User: The target is a DUF3168 domain-containing protein from Pseudomonadota.

Target sequence: MTNASFALQSAVFAALCADETMQSLVGVPPRLYDAVPPNPVFPYAVLGDGSETNAGTATEESSEHILTLTAWSQNGGHAESKSIADAIRFRLNNATLSLDGHALVDLRFVDCDYARQTDGETYSAKLRFRAVTEPI

Starting nanobody sequence: QVQLVESGGGLVQAGGSLRLSCVVSGSISSVYTLGWYRQAPGKQRELVAAIASNGYTDYVDSVKGRFTISKDNAKKTVYLQMNSLKPEDTADYFCNLSIYNYGREEVWGQGTQVTVSS

In silico complex, binder last:
Amino acid sequence: MTNASFALQSAVFAALCADETMQSLVGVPPRLYDAVPPNPVFPYAVLGDGSETNAGTATEESSEHILTLTAWSQNGGHAESKSIADAIRFRLNNATLSLDGHALVDLRFVDCDYARQTDGETYSAKLRFRAVTEPI
Amino acid sequence: QVQLVESGGGLVQAGGSLRLSCVVSGSISSVYTLGWYRQAPGKQRELVAAIASNGYTDYVDSVKGRFTISKDNAKKTVYLQMNSLKPEDTADYFCNLSIYNYGREEVWGQGTQVTVSS
């Protein structure tokens, strides 16, 4: 049986990698990573830290997930990282995704933090999503 | 099990053309990228061209306008049309399949040699 967090990440990666707007922004093959390679080519996006919390009741099993994705850019300002964040938000917010062994009950955008890094050249957009899953 | 078989390489004079083919055998997911990479002696393998399952394409700058990637879904085949060939295009050319289950998973072909004489 596939773990709910694993099934969720797999579905999110597949959805973003298939998305035409993501392809136009982070290339083909898409520069979307779980583990960032050394000296990555900009721009890229990465799945960051997350959590899974029991949200079930005595009679119903359920899990609540927090997912983070971070877009990284070196294109002279916030425009590129914001464009990537918008593409991720558009694809994932309220999305219907097929998870192996689980139902995705809800997938909602929570917030996004935009930052210029201390090197003065790198810009980030860190998105958080909340998901609810139930076993099938 | 997925396998990739390249064909179409060979010796050609500068200014000439070649068409590489890569046949995909086995089952693949609906979300994937097929690509051509090349490696010249003593150099790192580099991406030449890629085509996503939805038809979106990308090319390295040095081949834009000269090379065209395409696929035939019914034949499960990806092609690289190489026109206006130059001696610097000489390399082993490799077909690559990338799929996205949990992280990126890749399958490589055995390669086909392209030699461009001056």
């Amino acid at each position: 049986m596939t773990n709910a967090s694993f099934a969720l990440q797999s579905a999110v990666f597949a959805a973003l990698c298939a998305d035409e707007t993501m392809q136009s922004l982070v290339g083909v093959p898409p520069r979307l990573y779980d583990a960032v390679p050394p000296n990555p080519v900009f721009p890229y996006a990465v799945l960051g830290d997350g959590s899974e919390t029991n949200a079930g009741t005595a009679t119903e099993e359920s899990s609540e997930h927090i997912l983070t994705l971070t877009a990284w850019s070196q294109n002279g300002g916030h425009a590129e990282s914001k464009s990537i964040a918008d593409a991720i938000r558009f694809r994932l917010n309220n999305a219907t995704l097929s998870l192996d062994g689980h139902a995705l009950v809800d997938l909602r955008f929570v917030d996004c933090d935009y930052a210029r890094q201390t090197d003065g050249e790198t810009y980030s957009a860190k998105l958080r999503f909340r998901a609810v899953t139930e076993p099938i | 099990q997925v396998q990739l078989v390249e064909s179409g390489g060979g010796l050609v004079q500068a200014g000439g053309s070649l068409r590489l083919s890569c046949v995909v055998s086995g089952s693949i997911s609906s979300v994937y990228t097929l690509g051509w990479y090349r490696q010249a002696p003593g150099k790192q393998r580099e991406l030449v061209a890629a085509i996503a399952s939805n038809g979106y394409t990308d090319y390295v700058d040095s081949v834009k306008g000269r090379f065209t990637i395409s696929k035939d879904n019914a034949k499960k085949t990806v092609y690289l049309q190489m026109n206006s060939l130059k001696p610097e295009d000489t390399a082993d050319y490799f077909c690559n399949l990338s799929i996205y289950n949990y992280g990126r998973e890749e399958v490589w072909g055995q390669g086909t040699q392209v030699t461009v004489s001056s």

All structures and binding effects discussed here are computed, not measured.

What does the first candidate, Asn54His in the binder's CDR2, do?

Reply: It is computed to be unfavorable. Asn54 hydrogen-bonds to the target's Gln23 and Ala18 backbone, and with histidine the binder cannot be placed reliably. The bulkier ring may be unable to reproduce the small amide's bonding geometry.

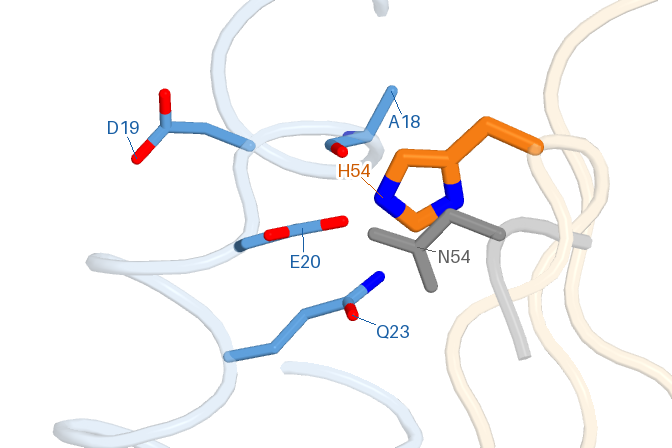
Asn54His near target Ala18 and Gln23, with the old side chain gray, the new one orange and target residues blue. Only one of the repeated predictions is pictured each time, with dashes for its possible hydrogen bonds; only those that persist from model to model count as bonds in the text.

User: What about Asp58Ile + Tyr100Phe, in CDR2 and CDR3?

Reply: The pair is computed to be unfavorable against the starting design. Asp58 grazes target Gly27 and Val28, while Tyr100 rests on target Cys17 and Pro30. The mutations remove a charge and a hydroxyl, but no dependable structure emerges to show which loss matters.

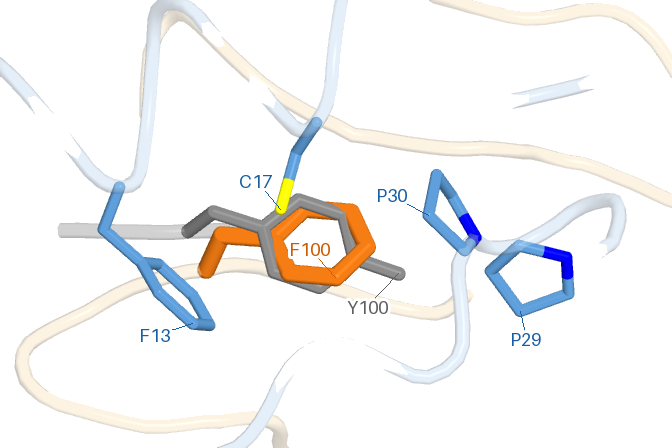
Tyr100Phe beside target Phe13, Cys17, Pro29 and Pro30.

User: And Ala52Val + Asn101Thr, in the same two loops?

Reply: This too is computed to be unfavorable. Ala52 lightly touches target Gln23 and Val28, and Asn101 just reaches target Ser10. Both replacements branch close to the backbone, but their contacts are unknown because the modelled complex is uncertain.

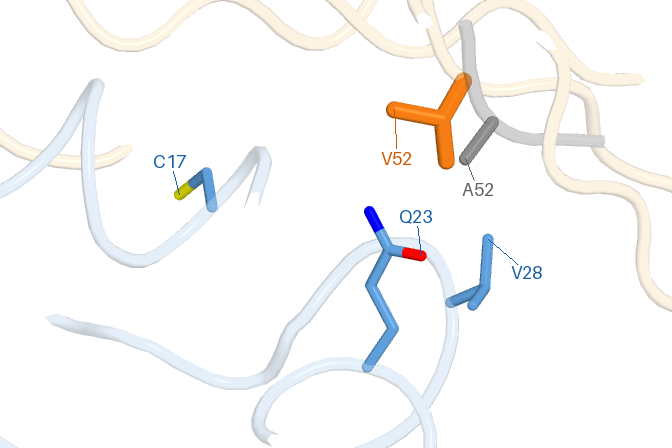
Ala52Val among target Cys17, Gln23 and Val28.

User: How does Asn54Leu + Tyr100Asn fare?

Reply: The computed effect is unfavorable, with no trustworthy binding mode. Leucine's side chain cannot make Asn54's hydrogen bonds, and asparagine lacks the ring that Tyr100 lays against target Cys17 and Pro30. Either loss could be responsible.

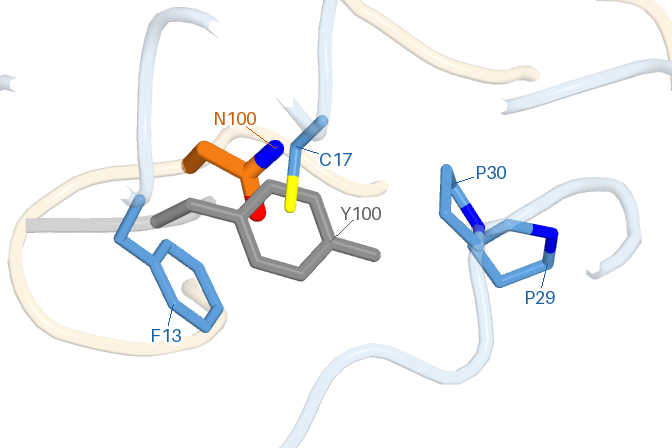
Tyr100Asn with target Phe13, Cys17, Pro29 and Pro30.

User: What does Ala52Val do alone?

Reply: By itself it is computed to be unfavorable, and the binder's placement is again unresolved. Alanine's light contact with target Gln23 and Val28 need not mean spare room: there may be too little for a branched side chain.

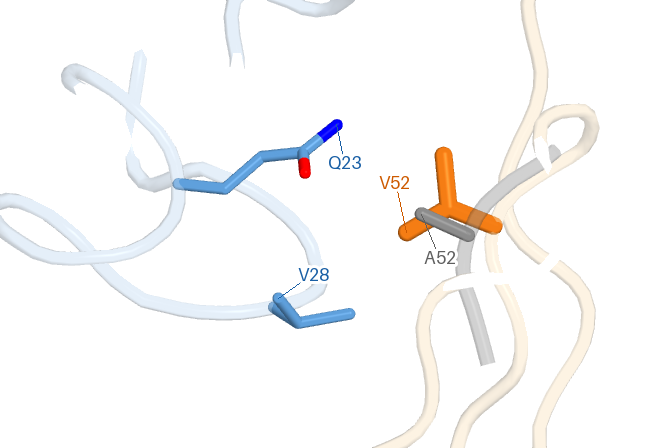
Ala52Val next to target Gln23 and Val28.

User: What about Thr33Met, in CDR1?

Reply: Methionine there is computed to be unfavorable. Thr33 sits against target Pro29, whereas the mutant yields no reliable complex. A long side chain may fit poorly so close to that rigid proline ring.

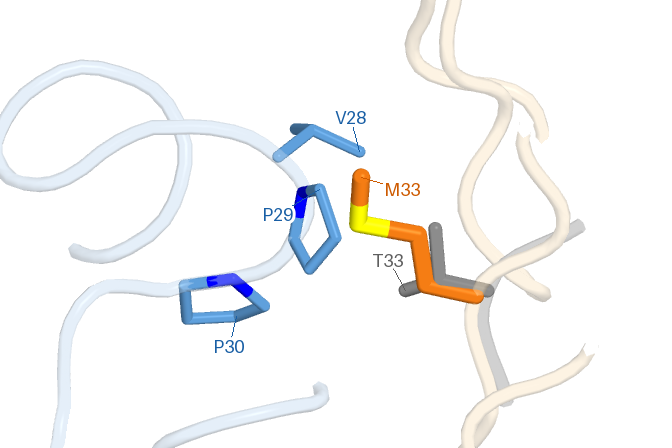
Thr33Met laid onto the earlier design's pose, near target Val28, Pro29 and Pro30.

User: How about Asp58Met + Tyr102Ile?

Reply: Together they are computed to be unfavorable. In CDR3, Tyr102 lies against target Phe6 and Gln9 and hydrogen-bonds to the latter. Isoleucine has neither ring nor hydroxyl, which is a plausible cause, but the new arrangement is uncertain and Asp58Met may contribute.

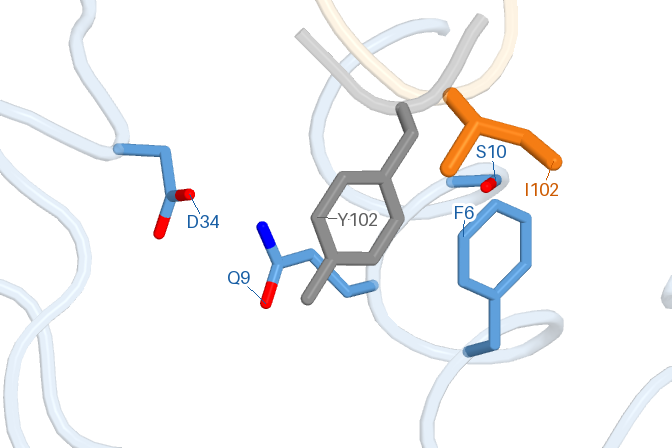
Tyr102Ile overlaid on the earlier design's pose, near target Phe6 and Gln9.

User: And Thr33Glu + Asp58Tyr?

Reply: This candidate is computed to be unfavorable, so the starting sequence remains the best design so far. It puts a charge where Thr33 meets the nonpolar target Pro29, and a large ring where Asp58 skims target Gly27 and Val28. Either might be hard to accommodate, though no credible pose settles the matter.

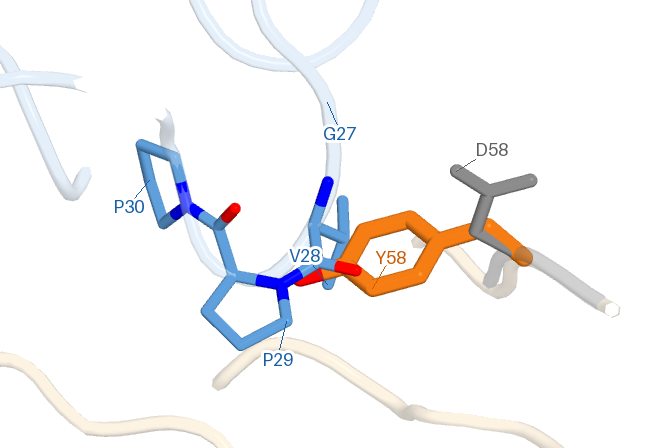
Asp58Tyr superimposed on the earlier design's pose, beside target Gly27 through Pro30.

User: What happens with Tyr56Arg, in CDR2?

Reply: It is computed to be favorable and becomes the best design so far. Tyrosine lies against target Glu20, Gln23, Ser24 and Val28, and arginine keeps all but the Glu20 contact. Its long chain can still pack, and its positive charge may suit the nearby glutamate, although no salt bridge appears in this model.

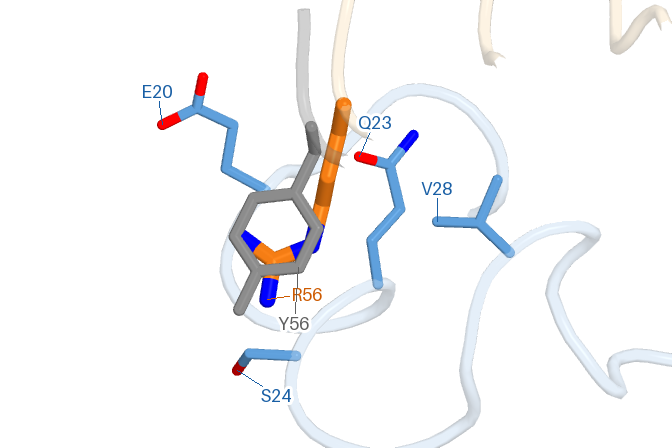
Tyr56Arg with target Glu20, Gln23, Ser24 and Val28.

User: With Arg56 in place, what does Gly103Asn in CDR3 do?

Reply: It is computed to be strongly favorable and is carried forward. Glycine and asparagine alike only brush target Phe13 and Asp34, so local contacts do not explain the gain. Elsewhere, binder Ala50 now meets target Pro29 and binder Asp58 hydrogen-bonds to the target's Val28 backbone, while binder Asn101 loses its backbone hydrogen bond to target Ser10. Replacing a flexible glycine may steady the loop and adjust how the binder sits.

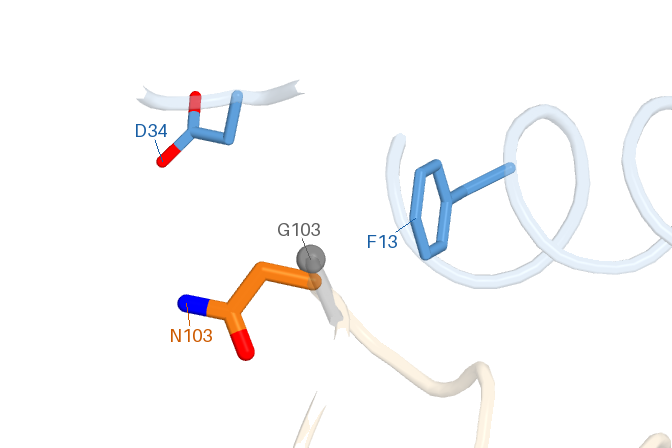
Gly103Asn near target Phe13 and Asp34.

User: What if Arg56Tyr now restores the original residue?

Reply: The reversal is computed to be unfavorable, so Arg56 stays. Tyrosine regains its packing against target Glu20, and binder Asn54 recovers its hydrogen bond to the target's Ala18 backbone. Added contacts therefore need not improve a design, and arginine's charge may matter more here.

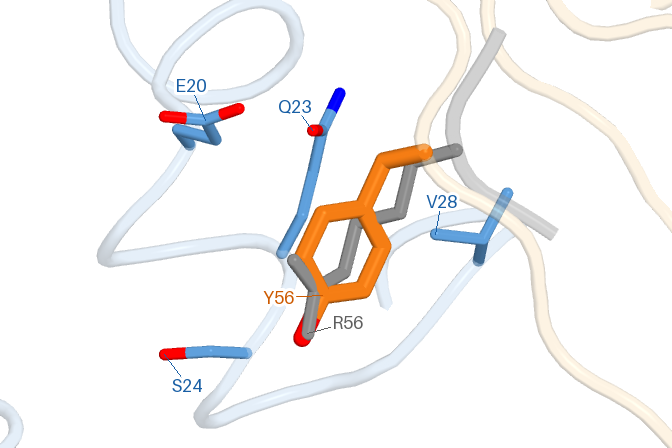
Arg56Tyr beside target Glu20, Gln23, Ser24 and Val28.

User: What about Thr33Leu + Ala52Thr?

Reply: That combination is computed to be strongly unfavorable, leaving no convincing placement of the binder. Thr33 and Ala52 face target Pro29 and Val28 respectively, and both grow larger. Crowding would fit the earlier results at these positions, though the two effects cannot be separated.

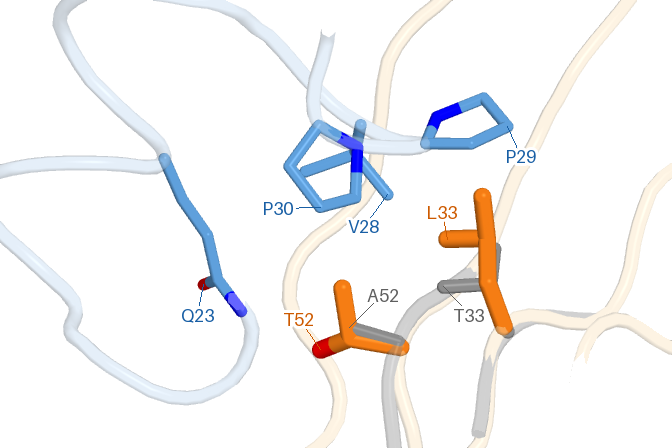
Thr33Leu + Ala52Thr laid onto the earlier design's pose, with target Gln23, Val28, Pro29 and Pro30.

User: How does Tyr100Asp compare with the best design so far?

Reply: It is computed to be unfavorable by a wide margin. Tyr100 covers target Phe13, Cys17 and Pro30, but aspartate retains only Phe13, and the binder adopts a different pose. A short, charged side chain probably suits this hydrophobic patch poorly.

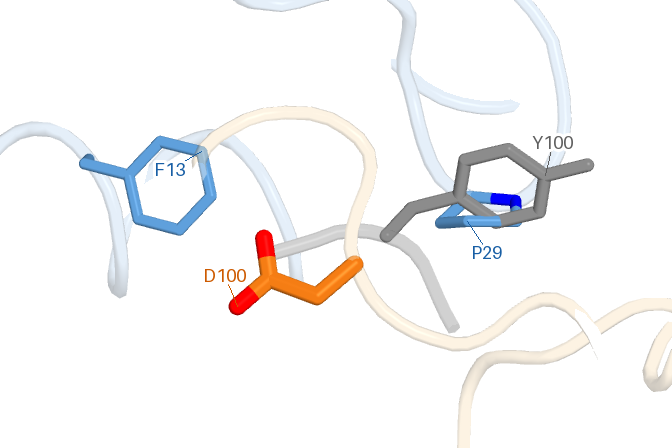
Tyr100Asp near target Phe13 and Pro29, with the old binder laid onto the new pose.

User: And Thr33Tyr?

Reply: The computed result is strongly unfavorable. Where threonine simply meets target Pro29, tyrosine spreads over Val28, Pro29 and Pro30 and hydrogen-bonds to the target's Gln23 and Cys17 backbone. Binder Arg56 also gains a hydrogen bond to target Gln23, and binder Ser98 and Tyr100 reach target Pro29. However, binder Asn54 loses its bond to Gln23, and binder Val31 and Arg56 lose their packing against target Ala18 and Ser24 respectively. The large ring seems to make its contacts at its neighbours' expense.

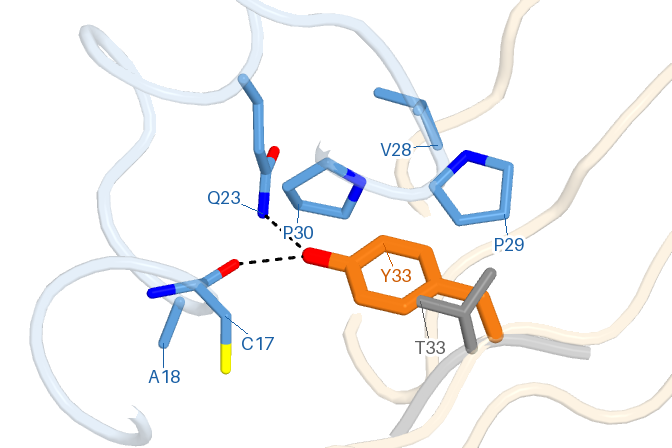
Thr33Tyr among target Cys17, Gln23, Val28, Pro29 and Pro30.

User: What does Asn101Ser do?

Reply: It is computed to be roughly neutral and is not kept. Both small polar residues only skim target Ser10, Phe13 and Ala14, suggesting that little depends on the asparagine's amide.

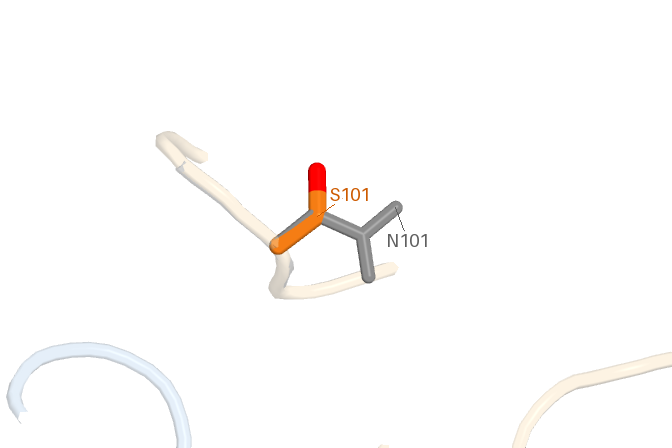
Asn101Ser, with no target residue close enough to be drawn.

User: What about Ser98Gln + Asn101Tyr, both in CDR3?

Reply: The pair is computed to be favorable, and both mutations are kept. Ser98 has no consistent target contact, whereas the longer glutamine reaches target Pro29. Tyr101 stays peripheral, grazing target Ser10 and Phe13. Binder Arg56 now forms a salt bridge with target Glu20, and binder Arg104 trades its packing against Pro29 for hydrogen bonds to the backbone of target Pro30 and Leu32. These indirect changes may explain the gain, but neither mutation can be credited alone.

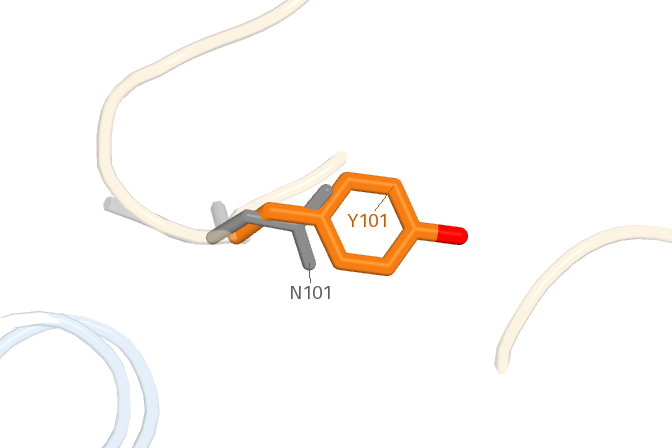
Asn101Tyr, with no target residue near enough to appear.

User: Which design is best overall?

Reply: The one carrying Tyr56Arg + Ser98Gln + Asn101Tyr + Gly103Asn. It is computed to be strongly favorable relative to the start, and its interface is predicted with confidence.

Final sequence: QVQLVESGGGLVQAGGSLRLSCVVSGSISSVYTLGWYRQAPGKQRELVAAIASNGRTDYVDSVKGRFTISKDNAKKTVYLQMNSLKPEDTADYFCNLQIYYYNREEVWGQGTQVTVSS

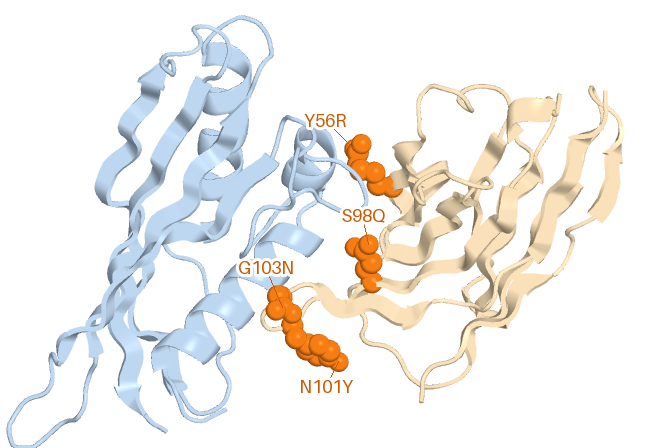
The whole final complex, with the target pale blue, the binder pale orange and side chains that differ from the start as orange spheres.

User: What does this target want from a binder?

Reply: The predictions favor a close fit around the target's Val28, Pro29 and Pro30 loop. Binder Ala50 and Asp58 meet Val28, while binder Thr33, Gln98 and framework Leu47 meet Pro29. Binder positions 33 and 52 appear to need small side chains, since every candidate enlarging either fares worse.

Along the target's helices, the models favor aromatic packing and well-placed polar groups. Binder Tyr100 spans target Phe13 and Cys17 as well as Pro30, and binder Tyr102 engages target Phe6 and Gln9. Binder Val31 rests on target Ala18, binder Asn54 hydrogen-bonds to target Gln23, and arginine is preferred over tyrosine at binder position 56, near target Glu20. Within CDR3, asparagine is much preferred over glycine at 103 despite little direct contact, and Arg104 bonds to the target's backbone.

The predictions argue against histidine at binder position 54, aspartate at 100, and bulk that adds contacts while disturbing existing ones. Replacing Asp58 or Tyr102 also looks risky, though that evidence comes only from paired mutations.